# Editing a minibinder against pyridoxine/pyridoxamine 5'-phosphate oxidase

A lone tryptophan sat on a strand of the target site, in a surface of charged side chains, small polar residues and exposed prolines. The target was pyridoxine/pyridoxamine 5'-phosphate oxidase from Anaeromyxobacter dehalogenans, and the binder was a 78-residue minibinder. All structures and binding outcomes here were computed, with no experiment behind them.

Target sequence: MPLPPSAAPDPIARFRDALARAAAASPHDATAAALATADARGAPSVRMVLVKSADARGFAFFTNRESRKARDLAANPRAALCFHWPALEEQVRVEGAVTPLPDAEADAYFRSRPRESRVGAWASRQSAPLGDRAELEAAVREVEARFPGDEIPRPPFWGGYLVAPERIEFWRSGPGRLHHRTVYVRRGDGWEVGALQP

Starting binder: GKIKILVRGEARTKKGSEIVVKVLLTYDLDSGTVEMEAYAYITDPDDEYDYFDEDDVKDVVEELKKEALKKLEEILNQ

The two are predicted to dock like this:
Amino acid sequence: MPLPPSAAPDPIARFRDALARAAAASPHDATAAALATADARGAPSVRMVLVKSADARGFAFFTNRESRKARDLAANPRAALCFHWPALEEQVRVEGAVTPLPDAEADAYFRSRPRESRVGAWASRQSAPLGDRAELEAAVREVEARFPGDEIPRPPFWGGYLVAPERIEFWRSGPGRLHHRTVYVRRGDGWEVGALQP
Amino acid sequence: GKIKILVRGEARTKKGSEIVVKVLLTYDLDSGTVEMEAYAYITDPDDEYDYFDEDDVKDVVEELKKEALKKLEEILNQ
């Protein structure tokens, strides 16, 4: 018998616990997830992103707003995320609508990064095709000259996105390939939860 | 059976970006073989412009290998 949506455990809290366990057990970056997007015609594209936060609003990542993933999201504001943690034999799969992260939060996150990372975010746009180390180094010097102090503002082409989860699946390996799958589906302000066959 | 020990440390790129460094030690109880693998990655989402080489992490890797072996010895002597 499924629990009522208002009585279901919070899948975000469950995700945070799983992420903490994965970070402690995994040799690789546990915040990394495959991000699937699709253009206006539904043509899919996928790449890795680092998910830097998860809270009641959703899952946040940061990127260049002029990238392929950002163009897809502008035309089709939906995405899927897949976390794969082999050390735990676990996965988490997220699907939902995508909105831009508010500027104030993107600014706060940008300021929290090392100065050199902030310089690099500016320099990467100024170095058009990547592949020439000398061009990148020159772009860095230009950014350093432009922003000589400690304050470097967030570039207008750099920002964050929130994936607002509509569906979250927790997958865990089980004996004899009888895997455990728990799916949370958003219902109003709460969640409907159930188990899936392996 | 196998014993796995994961230890974690930190290093910096020449440009100052944080590198997470990990060493995974696997001990095969049947053969007595010890294997160690080192992993390192930059944690900043835009660090496609930054990089590191072996020299940036090698001292931390060696310290973590020593830490992992010490933990294995403690487990095997209990």
């Amino acid at each position: 018998m499924p629990l009522p949506p208002s009585a279901a455990p919070d899948p975000i809290a469950r995700f945070r616990d799983a992420l903490a366990r994965a970070a402690a057990a995994s040799p690789h970056d546990a915040t990394a997830a495959a991000l699937a997007t699709a253009d206006a015609r539904g043509a899919p594209s996928v790449r890795m992103v680092l998910v830097k936060s998860a809270d009641a609003r959703g899952f946040a990542f940061f990127t260049n707003r002029e990238s392929r993933k950002a163009r897809d999201l502008a035309a089709n504001p939906r995405a899927a995320l897949c976390f794969h943690w082999p050390a735990l034999e676990e996965q988490v799969r997220v699907e939902g609508a995508v909105t831009p992260l508010p500027d104030a939060e993107a600014d706060a996150y940008f300021r929290s990064r090392p100065r050199e990372s902030r310089v690099g975010a500016w320099a990467s746009r100024q170095s058009a095709p990547l592949g020439d180390r000398a061009e990148l180094e020159a772009a860095v010097r230009e950014v350093e000259a432009r922003f000589p102090g400690d304050e470097i503002p967030r570039p207008p082409f750099w920002g964050g996105y929130l994936v607002a989860p509509e569906r979250i699946e927790f997958w865990r390996s089980g004996p004899g390939r009888l895997h455990h799958r728990t799916v949370y589906v958003r219902r109003g302000d709460g969640w409907e939860v159930g188990a899936l066959q392996p | 059976g196998k014993i796995k020990i994961l230890v974690r440390g930190e290093a910096r790129t020449k440009k100052g970006s944080e590198i997470v460094v990990k060493v995974l030690l696997t001990y095969d109880l049947d053969s007595g073989t010890v294997e160690m693998e080192a992993y390192a990655y930059i944690t900043d989402p835009d660090d496609e412009y930054d990089y590191f080489d072996e020299d940036d992490v090698k001292d931390v890797v060696e310290e973590l290998k020593k830490e992992a072996l010490k933990k294995l010895e403690e487990i095997l002597n209990q």

Target residues are marked as such below, and all others belong to the binder. At the start, L6, K22, Y39 and Y41, spread over three strands, met the target between A23 and D29. A long loop carrying T43 to Y51 reached target K52, R113, W158 and several helical residues, while K15 touched target E116 from a separate loop.

## The loops and their neighbouring strands

Round 1 made the loop edits K15Y and D47N. The predicted interface was likely better than that of the starting design. K15 had rested on target E116, close to the like charge of target R133, whereas Y15 lay against target E137 and hydrogen-bonded to it in a shifted pose. Position 47 had no steady contact in either form. Relief of charge repulsion was a plausible cause, though neither edit was isolated. This design became the running best.

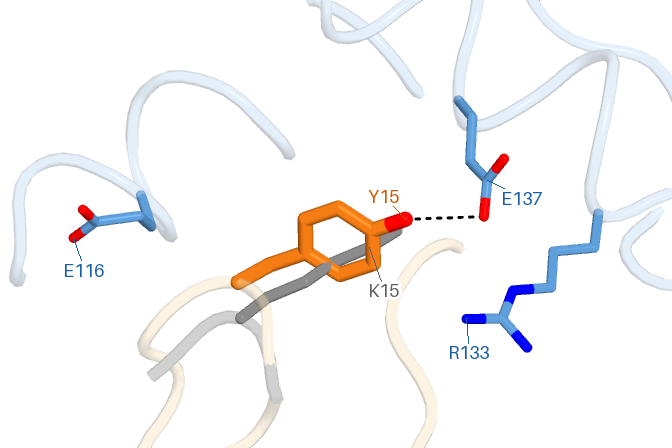
K15Y near target E116, R133 and E137, with the old side chain gray, the new one orange and target residues blue. Dashes in these pictures mark polar contacts in a single prediction; the text goes by what most predictions agree on, which may be fewer bonds.

Round 2 combined L6W and Y39I on the strands with D46N in the long loop. The variant was predicted to lose a great deal of affinity. L6 and Y39 had together covered target A25 to H28, and D46 had hydrogen-bonded to target T63 and the backbone of target N64. The edited binder could not be placed reliably, leaving no new contacts to explain the loss, and it was dropped.

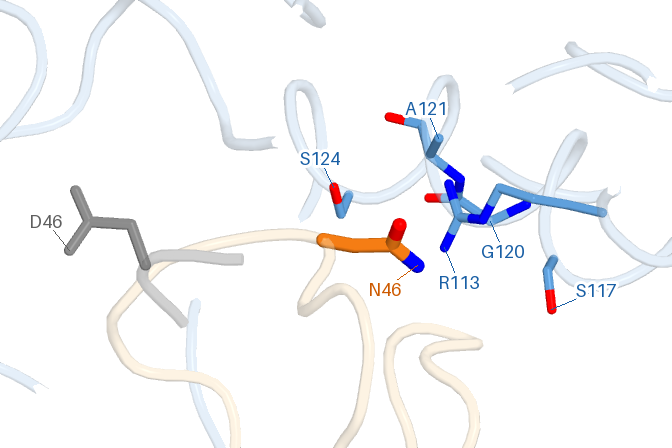
D46N, with the old binder laid onto the new pose, near target R113, S117, G120 and S124.

Round 3 paired E18P on the second strand with Y49L in the long loop. Modelled binding fell far short of the running best. E18 had lacked a steady partner, while Y49 had leaned on target S124. No dependable pose emerged, so the damage could not be traced to either edit, and the pair was set aside.

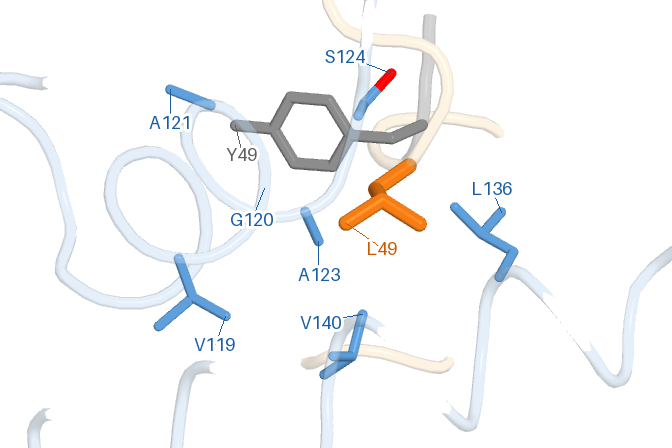
Y49L among target V119, G120, S124, L136 and V140.

Round 4 made Y49D and Y51G in the long loop. Relative to the running best, the variant was predicted to bind worse. Y49 had touched target S124, but D49 hydrogen-bonded to target S117 as the pose moved. G51 lost the tyrosine's hydrogen bond to target R133 and its packing against target R133 and L136. Removing two aromatic rings probably cost more than the new polar contacts returned. Neither edit was kept.

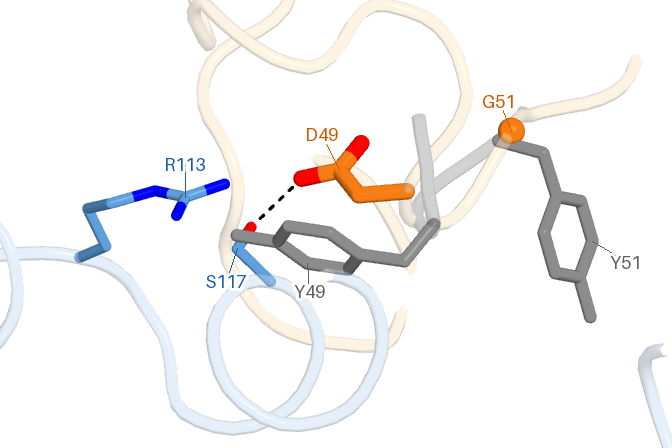
Y49D and Y51G, with the old binder laid onto the new pose, near target R113 and S117.

Round 5 tried G16N on the second strand with D44Y in the long loop. The computed interface was likely far worse than that of the running best. G16 had only grazed target E116, but D44 had formed a salt bridge with target R113 and a hydrogen bond with target S117. Tyrosine cannot supply that negative charge, which may have mattered, although the variant gave no trustworthy pose to check. Both edits were discarded.

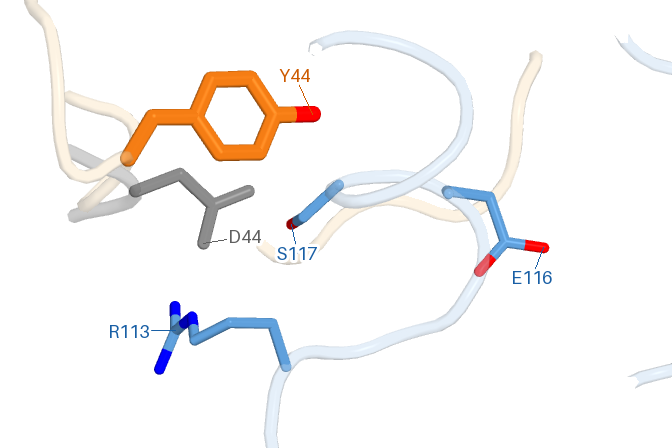
D44Y beside target R113, E116 and S117.

Round 6 brought together S17V on the second strand and the loop edits D46N and F52Y. The variant roughly kept its predicted affinity. S17 had brushed target S117, whereas V17 settled against target E116. N46 stayed against target T63, with a hydrogen bond to the backbone of target F62 in place of the aspartate's bonds, and position 52 remained unengaged. The pose shifted and Y51 left target R133, so gains and losses may have cancelled. The running best stood.

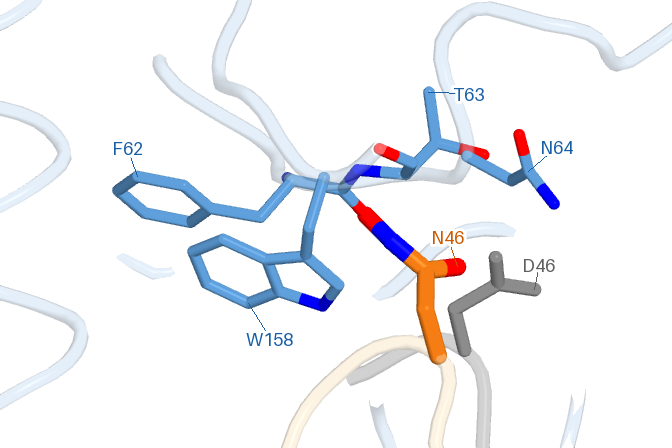
D46N near target F62, T63, N64 and W158.

Round 7 combined S17V with the loop edits D44E and D50N. Its predicted binding outperformed the running best. E44 preserved the salt bridge to target R113 and the hydrogen bond to target S117, and now also packed against that serine. V17 only skimmed target E116 and S117, and position 50 had no steady partner before or after. Glutamate's extra methylene may have improved the fit while preserving the charge, but the credit could not be divided. All three edits were carried forward.

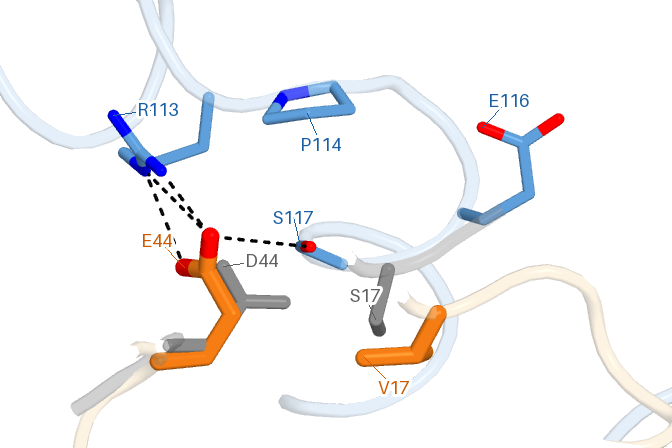
D44E and S17V with target R113, P114, E116 and S117.

## The middle of the long loop

Round 8 made the adjacent edits E48D and Y49D. The variant was expected to bind worse than the running best. D48 lost the glutamate's faint contact with target S124, S127 and A128. D49 hydrogen-bonded to target S124 but no longer reached target L136, and the shifted pose lost the salt bridges from K14 to target E137 and from D53 to target R133. A short carboxylate seemed a poor substitute for a ring on this partly nonpolar surface. The pair was dropped.

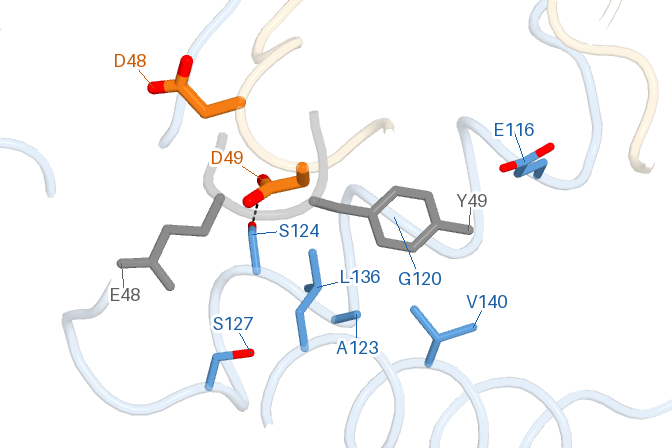
Y49D and E48D near target G120, S124, S127 and L136.

Round 9 paired K22H on the second strand with D46I in the loop. The predicted interface was likely much poorer than that of the running best. K22 had lain along target P27 and hydrogen-bonded to the backbone of target S26, while D46 had no steady contact in the running best. Histidine may have lacked lysine's reach, but with no reliable pose the isoleucine could not be cleared either. Neither edit was retained.

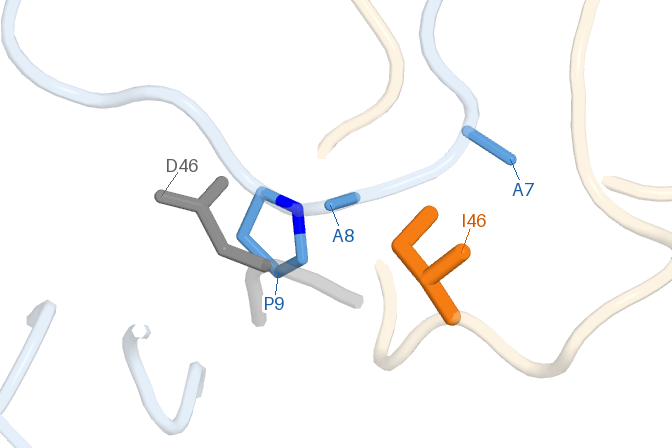
D46I, with the old binder laid onto the new pose, near target A7, A8 and P9.

Round 10 placed aspartates in the loop through N47D and Y49D. The variant lost predicted affinity by a wide margin. N47 had hovered by target G120, A121 and S124, whereas D47, in a shifted pose, hydrogen-bonded to target W158 and the backbone of target N64. D49 replaced none of the tyrosine's packing against target S124 and L136. The new bonds apparently could not offset the missing ring, or perhaps the crowding of negative charge. The running best was unchanged.

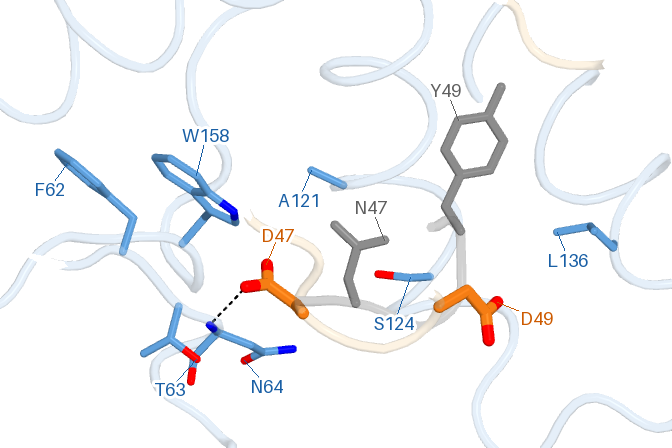
N47D and Y49D with target T63, N64, S124, L136 and W158.

Round 11 tested E48P alone. Its modelled binding paralleled the running best. Where glutamate had hardly touched the surface, proline nestled against target G120, A123, S124 and L136. Elsewhere, Y15 left target L136, P45 left target F62, and K14 lost its salt bridge to target E137. The contacts seemed to have been redistributed without net benefit, and the edit was not adopted.

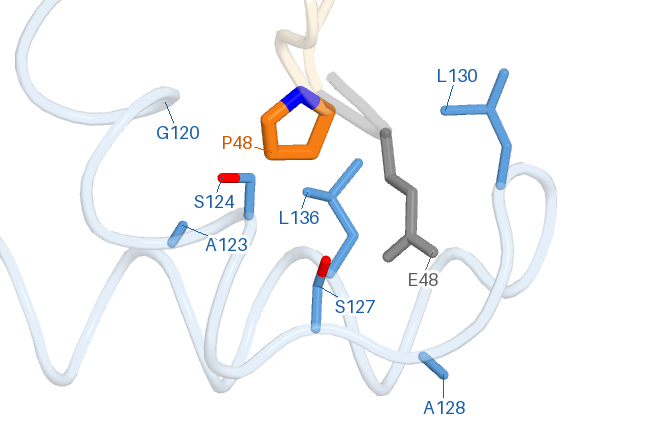
E48P among target G120, A123, S124 and L136.

## The second strand

Round 12 joined G16Y on this strand with N47S in the long loop. Relative to the running best, predicted binding was worse. Y16 covered target E116 and V140, where glycine had only brushed the former, and S47 lost the asparagine's light contacts. Meanwhile L6 came off target A25 and P27, and Y49 came off target L136. The added bulk may have disturbed packing elsewhere. Both edits were left behind.

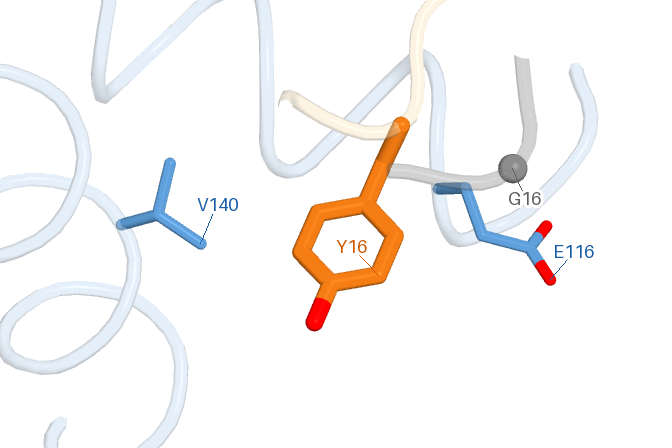
G16Y beside target E116 and V140.

Round 13 made E18P on its own. The computed interface was likely better than that of the running best. Glutamate had made no steady contact, whereas proline sat against target P114, a pairing of small nonpolar rings. That packing, perhaps with a stiffer backbone, seemed to outweigh the loss of the K14 and D53 salt bridges. The edit was carried forward, and it suggested that the loss in round 3 had come from Y49L, the combination or the earlier sequence background.

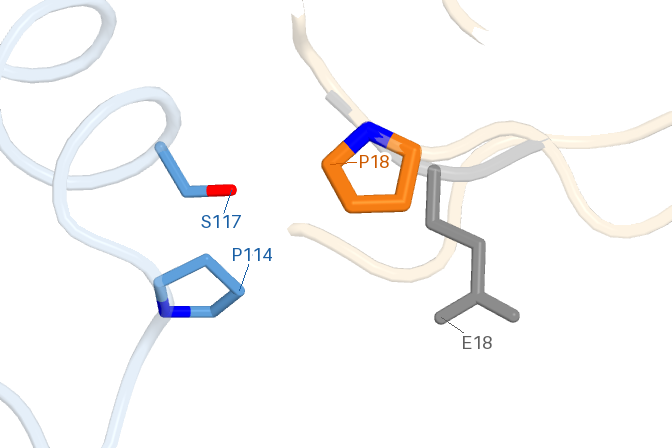
E18P beside target P114 and S117.

## The loop contacts and the binder's helix

Round 14 combined Y49L in the long loop with V57I in the helix. The variant was predicted to lose affinity. Y49 had rested on target G120 and S124, while L49 met target V119, G120, L136 and V140. Position 57 stayed out of contact, and L6 slipped off target A25. Leucine's broad nonpolar packing looked favorable, so the contacts did not readily explain the result. The edits were not kept.

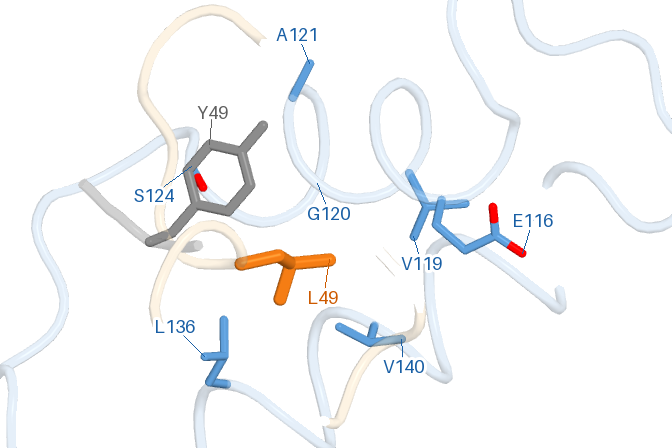
Y49L near target V119, G120, S124, L136 and V140.

Round 15 made the loop edits Y15K, E44D and P45S. Predicted binding greatly underperformed the running best. Y15 had lain against target L136 and E137; in the shifted pose, K15 paired with target E144 but approached the like charge of target R115. D44 retained the salt bridge to target R113. S45 hydrogen-bonded to that arginine, giving up proline's packing against target F62 and W158. Lost nonpolar contact at positions 15 and 45 was a plausible cause, and the variant was discarded.

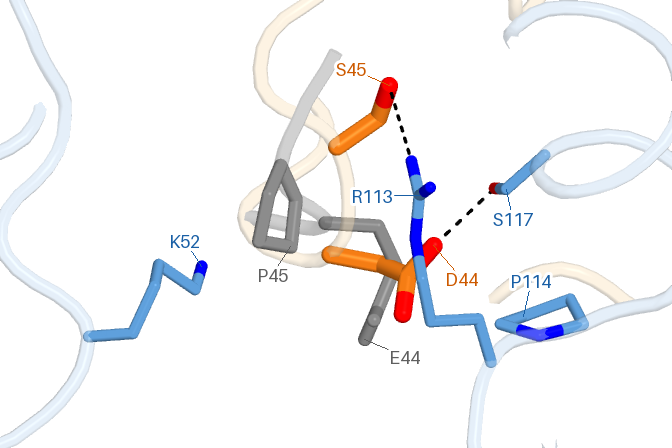
E44D and P45S, with the old binder laid onto the new pose, near target K52, R113, P114 and S117.

Round 16 exchanged acids, with E48D in the loop and D55E in the helix. The variant was expected to bind about as well as the running best. E48 had grazed target L130, while D48 touched target Q126 and used its own backbone to hydrogen-bond to target S124. Position 55 had no steady contact either way. These charge-preserving edits appeared to be tolerated, but they were not adopted.

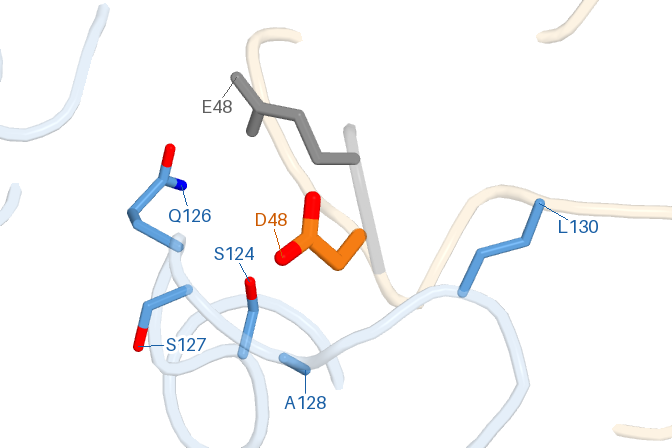
E48D near target S124, Q126 and L130.

Round 17 combined the loop edits Y15K, P45S and N50D. The modelled interface was likely far worse than that of the running best. Position 15 moved from target L136 and E137 to target E116, and S45 again traded target F62 and W158 for a hydrogen bond to target R113. Previously unengaged, position 50 gained a salt bridge to the same arginine. The overlap with round 15 pointed to Y15K, P45S or both, without separating them. None of the edits was kept.

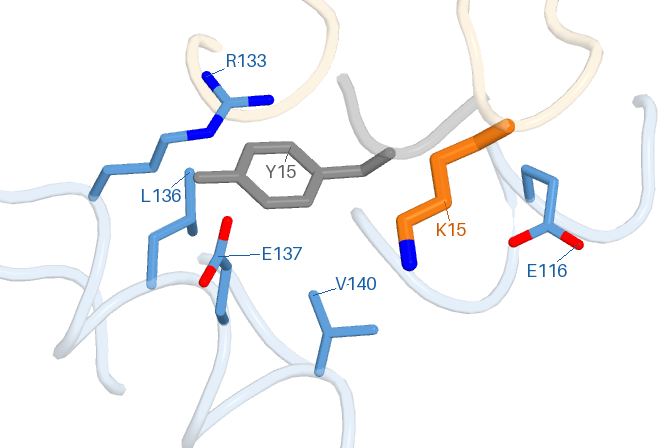
Y15K among target E116, R133, L136, E137 and V140.

Round 18 tested D46Q alone in the long loop. The variant held roughly the same predicted affinity. D46 had hydrogen-bonded to target T63 and formed a salt bridge with target K69, whereas Q46 found no steady partner. Those bonds may have contributed little, or new contacts such as a hydrogen bond from N47 to target S124 may have compensated. D46 was retained.

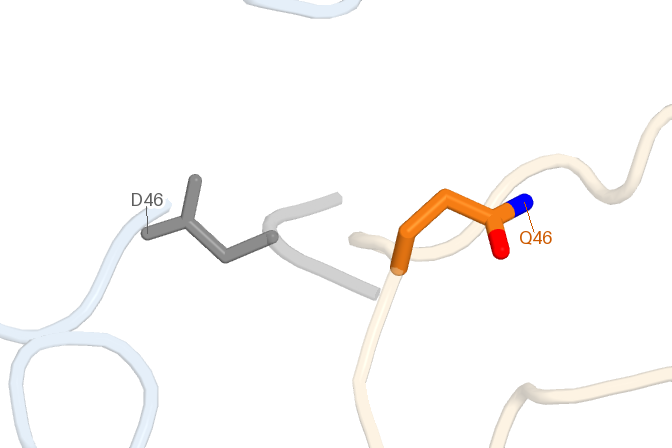
D46Q, with the old binder laid onto the new pose and no target residue close enough to be drawn.

## The whole interface

The overall best was the design from round 13, carrying K15Y, S17V, E18P, D44E, D47N and D50N. It was predicted to bind far better than the start, with moderate confidence in the modelled interface.

Final binder: GKIKILVRGEARTKYGVPIVVKVLLTYDLDSGTVEMEAYAYITEPDNEYNYFDEDDVKDVVEELKKEALKKLEEILNQ

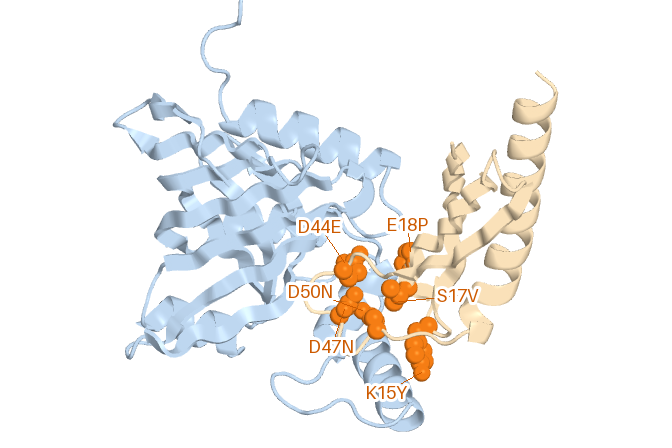
The final complex, with the target pale blue, the binder pale orange and side chains that differ from the start as orange spheres.

The predictions favored rings at several points of contact: Y15 against target L136 and E137, P18 against target P114, P45 against target F62 and W158, and Y49 over target G120 and S124. They also favored an acid at position 44, glutamate in the best design, to engage target R113 and S117. Only the benefit of P18 was isolated by a single edit. Along the strands, L6, R8, K22, Y39 and Y41 held the target stretch from A23 to D29 through packing and hydrogen bonds to its backbone, while the backbone of T43 bonded to target K52.

Position 46 tolerated neutral amides, and position 48 tolerated proline or aspartate. The predictions disfavored every variant that replaced Y49, as well as those that removed the acid at 44, paired Y15K with P45S, enlarged G16, or altered L6, K22 or Y39, although each of these edits came with others. New hydrogen bonds and salt bridges repeatedly failed to rescue predicted binding once the existing ring contacts had been given up.